# Substitutions in a minibinder against a CNP1-like protein

The target is a CNP1-like family protein from Pseudacidovorax.

Target sequence: MPRIPTARHPQVPSARWRSTAAAKFTHLLATATLVAGTAHAQLVDNPDWQESAVPPPPAYDVKRALQIEMPAYMTLKFGIDPKTIVITPDGVVRYVVLGWREGGGTVNAFYEGVRCATAEYKTYARSADGAWRLVDNPDWKRIDERNSIYTYELSRQALCRGRAPRASVTDMVRELKRPEILLN

Starting binder: QLARFLRALEKYFKDKYGFKDEDDFFDFMMELENPVARNPGLSEEEIFEAAEELARRFEERRRRRRR

Folding the sequences together gives this model.
Amino acid sequence: MPRIPTARHPQVPSARWRSTAAAKFTHLLATATLVAGTAHAQLVDNPDWQESAVPPPPAYDVKRALQIEMPAYMTLKFGIDPKTIVITPDGVVRYVVLGWREGGGTVNAFYEGVRCATAEYKTYARSADGAWRLVDNPDWKRIDERNSIYTYELSRQALCRGRAPRASVTDMVRELKRPEILLN
Amino acid sequence: QLARFLRALEKYFKDKYGFKDEDDFFDFMMELENPVARNPGLSEEEIFEAAEELARRFEERRRRRRR
Repeated sequence: MPRIPTARHPQVPSARWRSTAAAKFTHLLATATLVAGTAHAQLVDNPDWQESAVPPPPAYDVKRALQIEMPAYMTLKFGIDPKTIVITPDGVVRYVVLGWREGGGTVNAFYEGVRCATAEYKTYARSADGAWRLVDNPDWKRIDERNSIYTYELSRQALCRGRAPRASVTDMVRELKRPEILLN
Repeated sequence: QLARFLRALEKYFKDKYGFKDEDDFFDFMMELENPVARNPGLSEEEIFEAAEELARRFEERRRRRRR
């Protein structure tokens, strides 16, 4: 009979003592896991989360813009004014992004916020000639390469580390200036 | 290469459709380069056809704003 010779003796004793230890340990682990998991879920998934009030768009300066690395096929250029970057207490990163055509005469500005925790962004206002136009009832949108490639690249390169903002604006700026970021 | 093709499209549509509002042309190029050009299944001919349809939509939006 193959089973006897296959007595994968291997610590199959594990079955006897592991069952006993596993049963007791499983009950303790399950209890602790449930409590810890519940607490973490409530803290992370705060259903009462509200974005802090959005101030008027900040002043920006095209000359300060740090370029965001874009896929090589794109003709549009994007940059971020590092003096406009703010991390709000609710975990949103707000900033002014600048977009332009190479050889074009106008620089477009976008006042936006990124929520790294949910991978979403919101556009608060836009300017094309120095005059801001507010977005009416702006909504959170998923950060997606096809929805907004520059928001995706900015978030990935500089603003977010996983599901959290980087520790400081200084750290975000350092990432944008890192010469060895080879993207696309 | 896609980059050279998109530069050629930029010049063609700028000239042909007479985008005078730089905001509209920036938005046109954004919609072309994000959803259209990132579609890996599209040929250059298909991208051009999508760009033409997109340009007609922008002309219609522009006309409505003036009215």

Every structure and outcome here is a computed prediction; nothing rests on measured binding.

## Helix 2 and the surroundings of target R101

Binder F26, in helix 2, nestles among target L76, F78, G99, W100, N108 and F110. Might F26→I be expected to bind more poorly?

Yes, much poorer binding is expected, and no reliable pose emerges. A short, branched side chain probably cannot fill this largely hydrophobic pocket as a flat ring does.

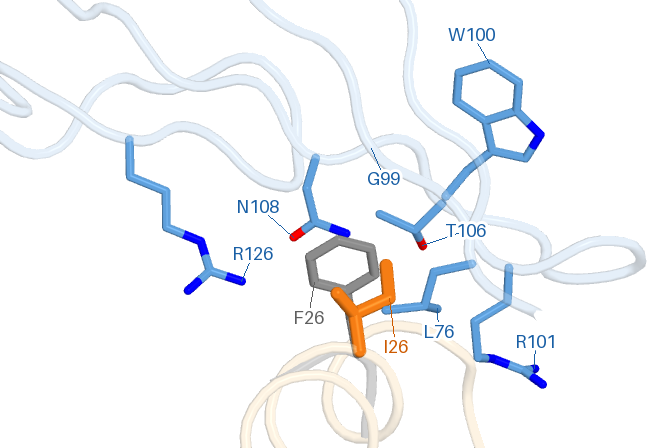
F26→I overlaid on the parent's pose near target L76, W100 and N108, with the old side chain gray, the new one orange and target residues blue. Only one of the repeated predictions is pictured each time, with dashes for its possible hydrogen bonds; the text counts only contacts that most of the models share.

Binder K14, in helix 1, lies near target R101, another positive charge. Should I worry that K14→E might wreck binding?

No, predicted binding is about the same. E14 forms a salt bridge with R101, perhaps adding little because binder E10 and E22 already pair with it. The parent keeps K14.

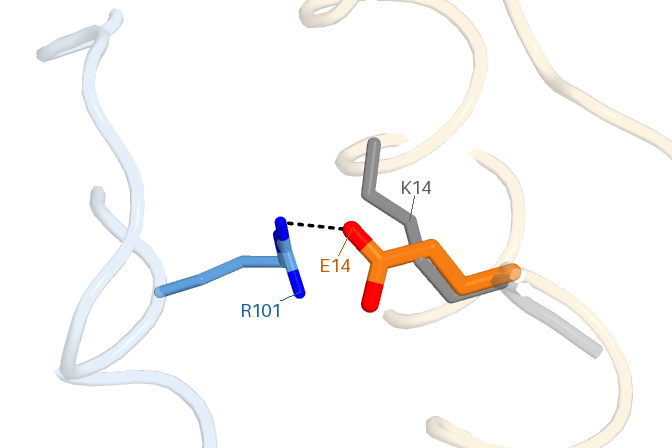
K14→E beside target R101.

Binder E33, in helix 2, rests against target M74 and T75 and hydrogen-bonds with Y73, T75 and the backbone of T75 and L76. Does E33→Q weaken or strengthen predicted binding?

It weakens it. Q33 keeps the M74 contact and the T75 hydrogen bonds but loses those to Y73 and L76, while binder D23 leaves target A128. An amide probably accepts this loop's hydrogen bonds less well than a carboxylate.

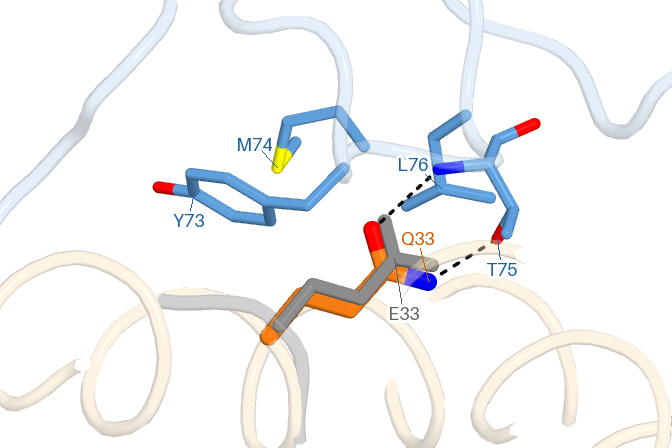
E33→Q with target Y73, M74, T75 and L76.

What is the verdict on F26→L, replacing the ring in the pocket by target L76 and W100: tighter, looser or the same?

Far looser, by prediction, with no dependable pose. Leucine fares like isoleucine, suggesting that the pocket needs size and shape as well as hydrophobicity.

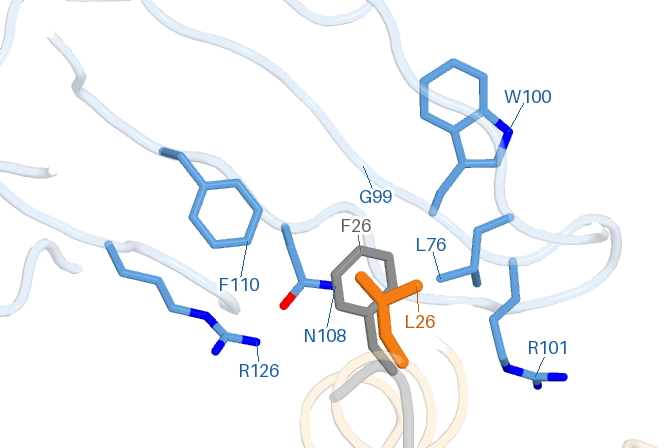
F26→L overlaid on the parent's pose near target L76, W100 and F110.

Binder E10 and E22 both form salt bridges with target R101, and E22 also touches T106. True or false: E10→K + E22→L would boost predicted affinity?

False; it is expected to fall steeply, and the complex cannot be modelled with confidence. R101 loses its acidic partners and may be repelled by K10, though the substitutions' separate effects are unknown.

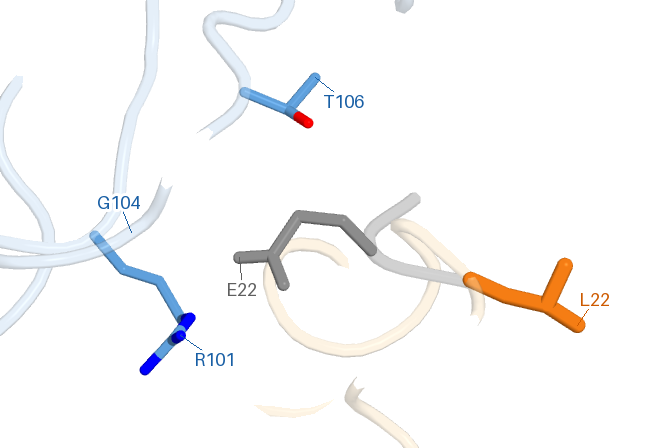
E22→L overlaid on the parent's pose near target R101 and T106.

Might E33→D, shortening the glutamate that hydrogen-bonds to the target's Y73–L76 loop, be expected to bind more poorly?

Yes, far poorer binding is predicted. D33 touches only M74, and binder N34 loses target I149. The charge survives, but apparently cannot reach the loop's hydrogen-bond donors.

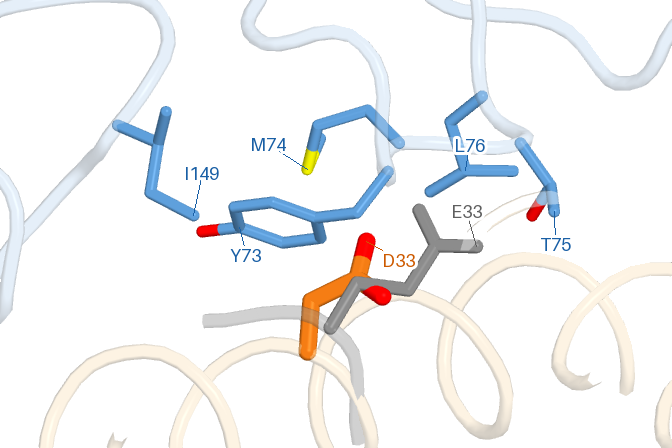
E33→D with target Y73–L76 and I149.

Binder E22 pairs with target R101 and leans on T106. Is there reason to fear that E22→Y harms binding?

Yes, binding is predicted to worsen greatly. Y22 makes no lasting contact with the target, so the likely cost is a salt bridge lost with nothing to replace it.

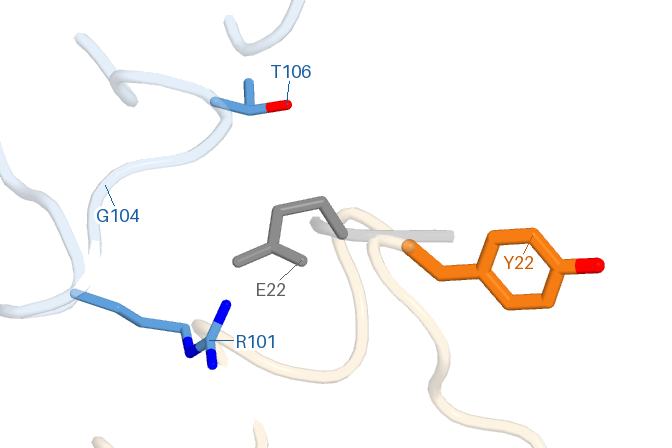
E22→Y near target R101, G104 and T106.

## The binder's loop and the helices before it

Binder N34, in the loop just after helix 2, touches target I149. Would N34→I be predicted to weaken or strengthen binding?

To weaken it. I34 lies against target R146 instead, and binder R38 gains a hydrogen bond to that residue's backbone. However, binder E33 loses its close fit with target T75 and its bond to the L76 backbone, which may outweigh the gain.

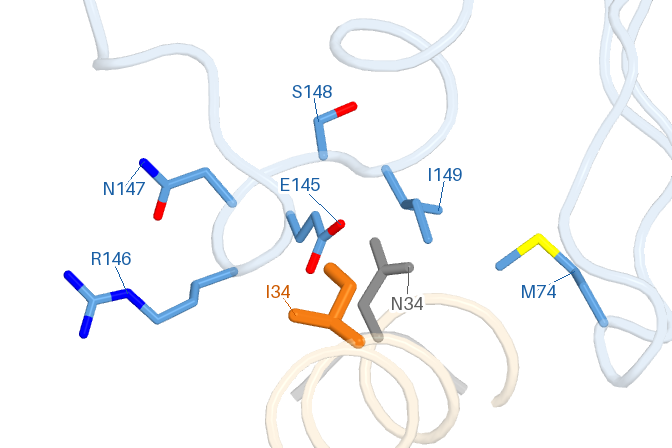
N34→I with target E145, R146 and I149.

Tighter, looser or the same: how does E33→V fare, replacing the glutamate bonded to target T75 and L76?

Much looser binding is predicted, without a trustworthy pose. Valine's side chain cannot hydrogen-bond, which probably leaves the target loop unanchored.

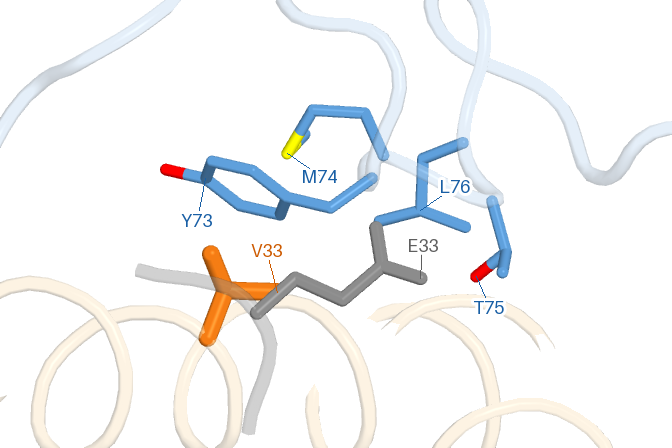
E33→V near target Y73, M74, T75 and L76.

Binder A3, in helix 1, touches target Y73, and N34 touches I149. Is it true that A3→M + N34→I would raise predicted affinity?

No, it drops sharply in the model. The binder shifts, with M3 still on Y73, I34 only grazing target R146 and N147, and binder R7 pairing with target E102. As with N34→I alone, binder E33 loses its bond to the target's L76 backbone, a plausible part of the cost.

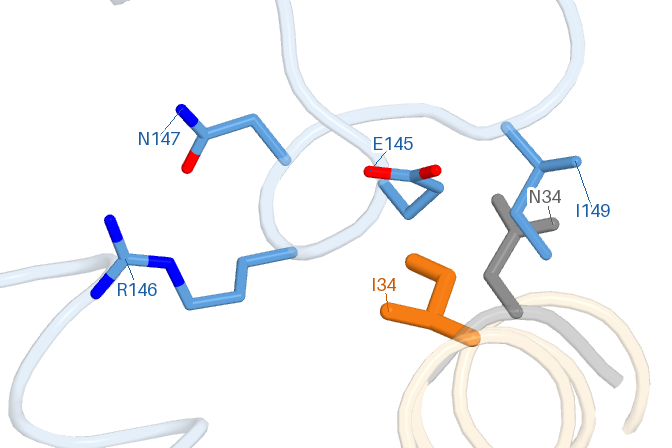
N34→I near target R146, N147 and I149, with the parent overlaid on the new pose.

Binder A37, in the loop, just brushes target Y73. Might A37→R be expected to bind more poorly?

Yes, much poorer binding is expected. R37 reaches target Y73, E145 and I149 and hydrogen-bonds to the E145 backbone. Yet binder N34 loses I149 and E33 loses its bond to target L76, so the long side chain may displace more valuable contacts.

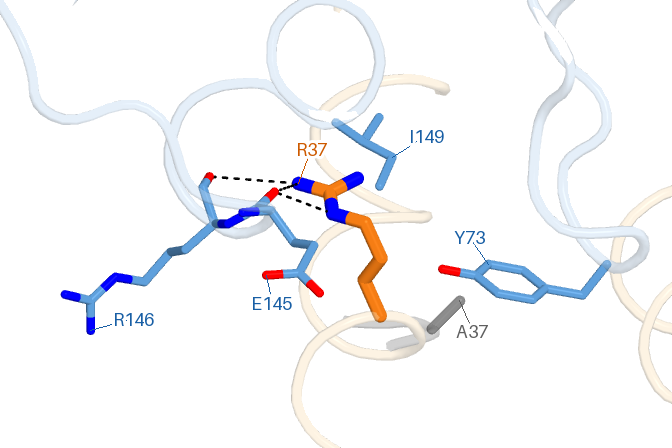
A37→R near target Y73, E145 and I149, with the parent overlaid on the new pose.

Should I worry about E33→R, at the glutamate that grips the target's Y73–L76 loop?

Yes, binding is predicted to suffer badly, and no convincing pose is found. Arginine is bulky and donates hydrogen bonds where the loop seems to need an acceptor.

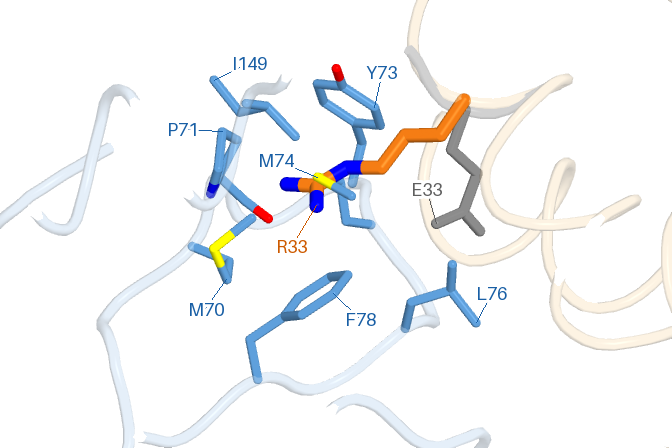
E33→R overlaid on the parent's pose near target Y73, M74 and L76.

Binder E10 pairs with target R101, while binder R38 touches Y73 and forms a salt bridge with E145. Does E10→H + R38→N weaken or strengthen modelled binding?

It weakens it greatly. In a shifted pose, H10 skims target T75 and N38 rests against E145 and R146. Both salt bridges vanish, as does binder E33's bond to target L76. New contacts from binder R7, D23 and M29 apparently fail to compensate, and neither substitution can be singled out.

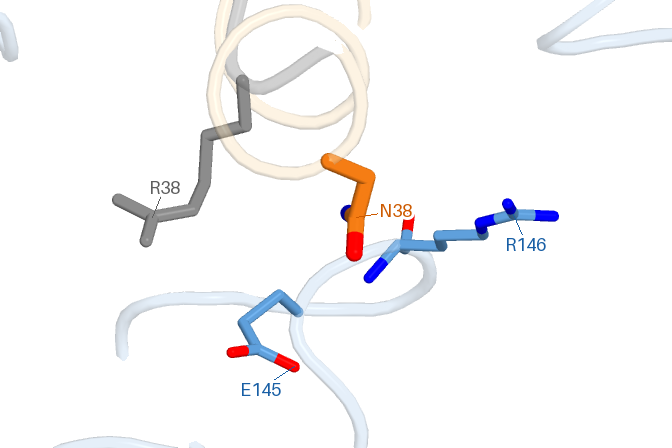
R38→N near target E145 and R146, with the parent overlaid on the new pose.

## Along the two helices

Binder D23, in helix 2, touches target A128. What is the verdict on D23→E: tighter, looser or the same?

Tighter, by prediction. E23 keeps A128 and forms salt bridges with target R126 and R133, probably because the extra methylene brings its charge within reach. This candidate becomes the parent.

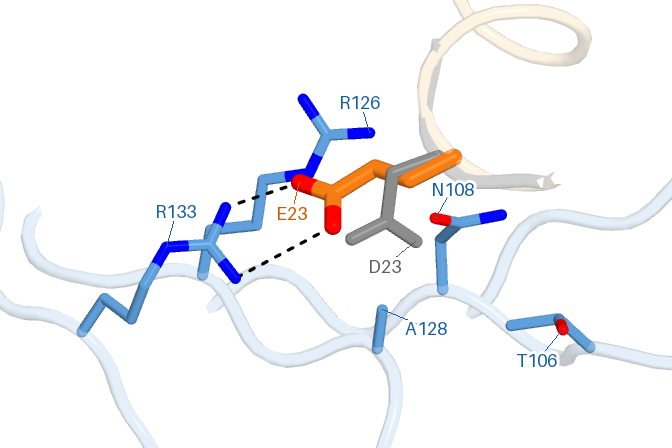
D23→E with target R126, A128 and R133.

Binder A3 touches target Y73, and M30, in helix 2, sits against L76, F78 and Y150. True or false: A3→K + M30→L would boost predicted affinity?

True, it goes up in the model. The pose shifts, and binder E22 leaves target T106. L30 keeps methionine's partners, while K3 touches target Y73 and T75 despite lying near the positive K77. Less flexible leucine may suit the hydrophobic patch, but the credit cannot be divided. Both substitutions join E23 in the new parent.

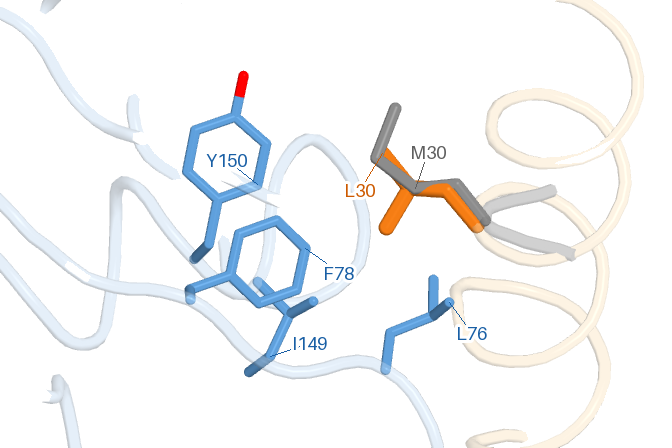
M30→L with target L76, F78, I149 and Y150.

Might E22→D, shortening an acid paired with target R101, be expected to bind more poorly?

No, predicted binding is similar. The pose adjusts so that D22 only grazes target T106, while binder D21 takes over the R101 salt bridge and contacts target G105 and T106. That handover may explain the tolerance. The parent keeps E22.

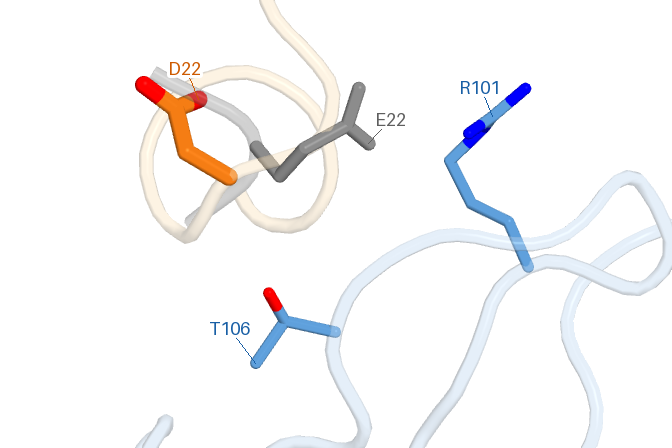
E22→D near target R101 and T106.

Binder K14 lies near target R101, and F25, in helix 2, rests against it. Should I be concerned about K14→E + F25→I?

Yes, binding is predicted to worsen. After a shift in pose, E14 hardly reaches R101, I25 still touches it, and binder E22 regains target T106. K14→E alone was neutral in an earlier parent, so losing a ring that could stack against arginine is the likelier cause.

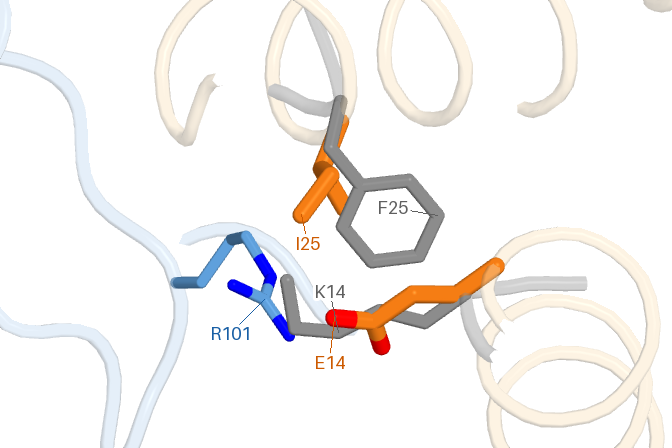
K14→E + F25→I beside target R101.

In the parent, binder R7 touches target T75 and pairs with E102, while E10 pairs with R101. Does R7→A + E10→K weaken or strengthen predicted binding?

It weakens it greatly. The binder shifts, K10 hydrogen-bonds to target T75, and A7 scarcely touches it. Binder V36 and A37 gain contacts with target Y73, and R38 moves to lie against R146. Losing the salt bridges at positions 7 and 10 probably explains the drop, though their shares are unknown.

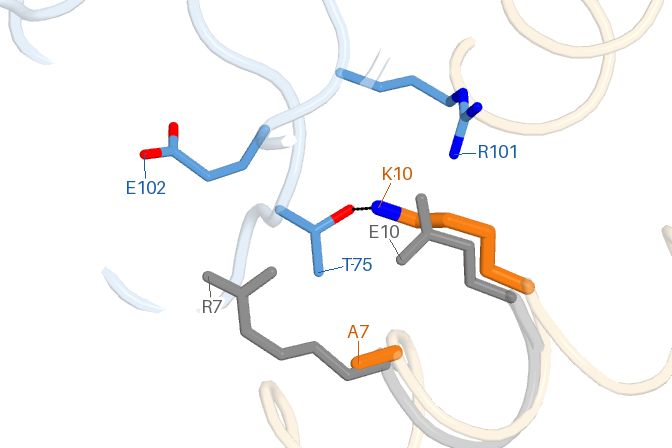
R7→A + E10→K with target T75, R101 and E102.

## What the target asks of a binder

The best design carries A3→K + D23→E + M30→L. It has a confidently modelled interface and is predicted to bind far better than the starting binder.

Final binder: QLKRFLRALEKYFKDKYGFKDEEDFFDFMLELENPVARNPGLSEEEIFEAAEELARRFEERRRRRRR

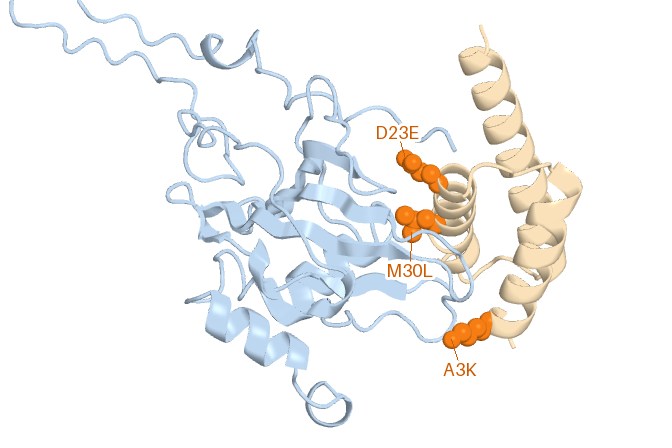
The final complex, with the target pale blue, the binder pale orange and side chains that differ from the start as orange spheres.

The predictions favor two anchors on binder helix 2. One is phenylalanine at 26, in the pocket by target L76, F78, W100 and F110, with hydrophobic M29 and L30 alongside. The other is glutamate at 33, whose length and charge both seem needed at the target's Y73–L76 loop.

Around these, they favor acids facing the target's arginines: binder E10 and E22 toward R101, E23 toward R126 and R133, and D27 toward R126. Binder R7 and R38 meet target E102 and E145, F25 lies against R101, and helix 1 residues L2, K3 and L6 cover Y73. The evidence for positions 3, 7, 10, 25, 30 and 38 comes only from combined substitutions.

The predictions argue against leucine or isoleucine at 26, any of the tested replacements at 33, and leaving R101 without an acid near position 22. They also disfavor isoleucine at 34 and arginine at 37, whose new contacts come with a looser hold by binder E33.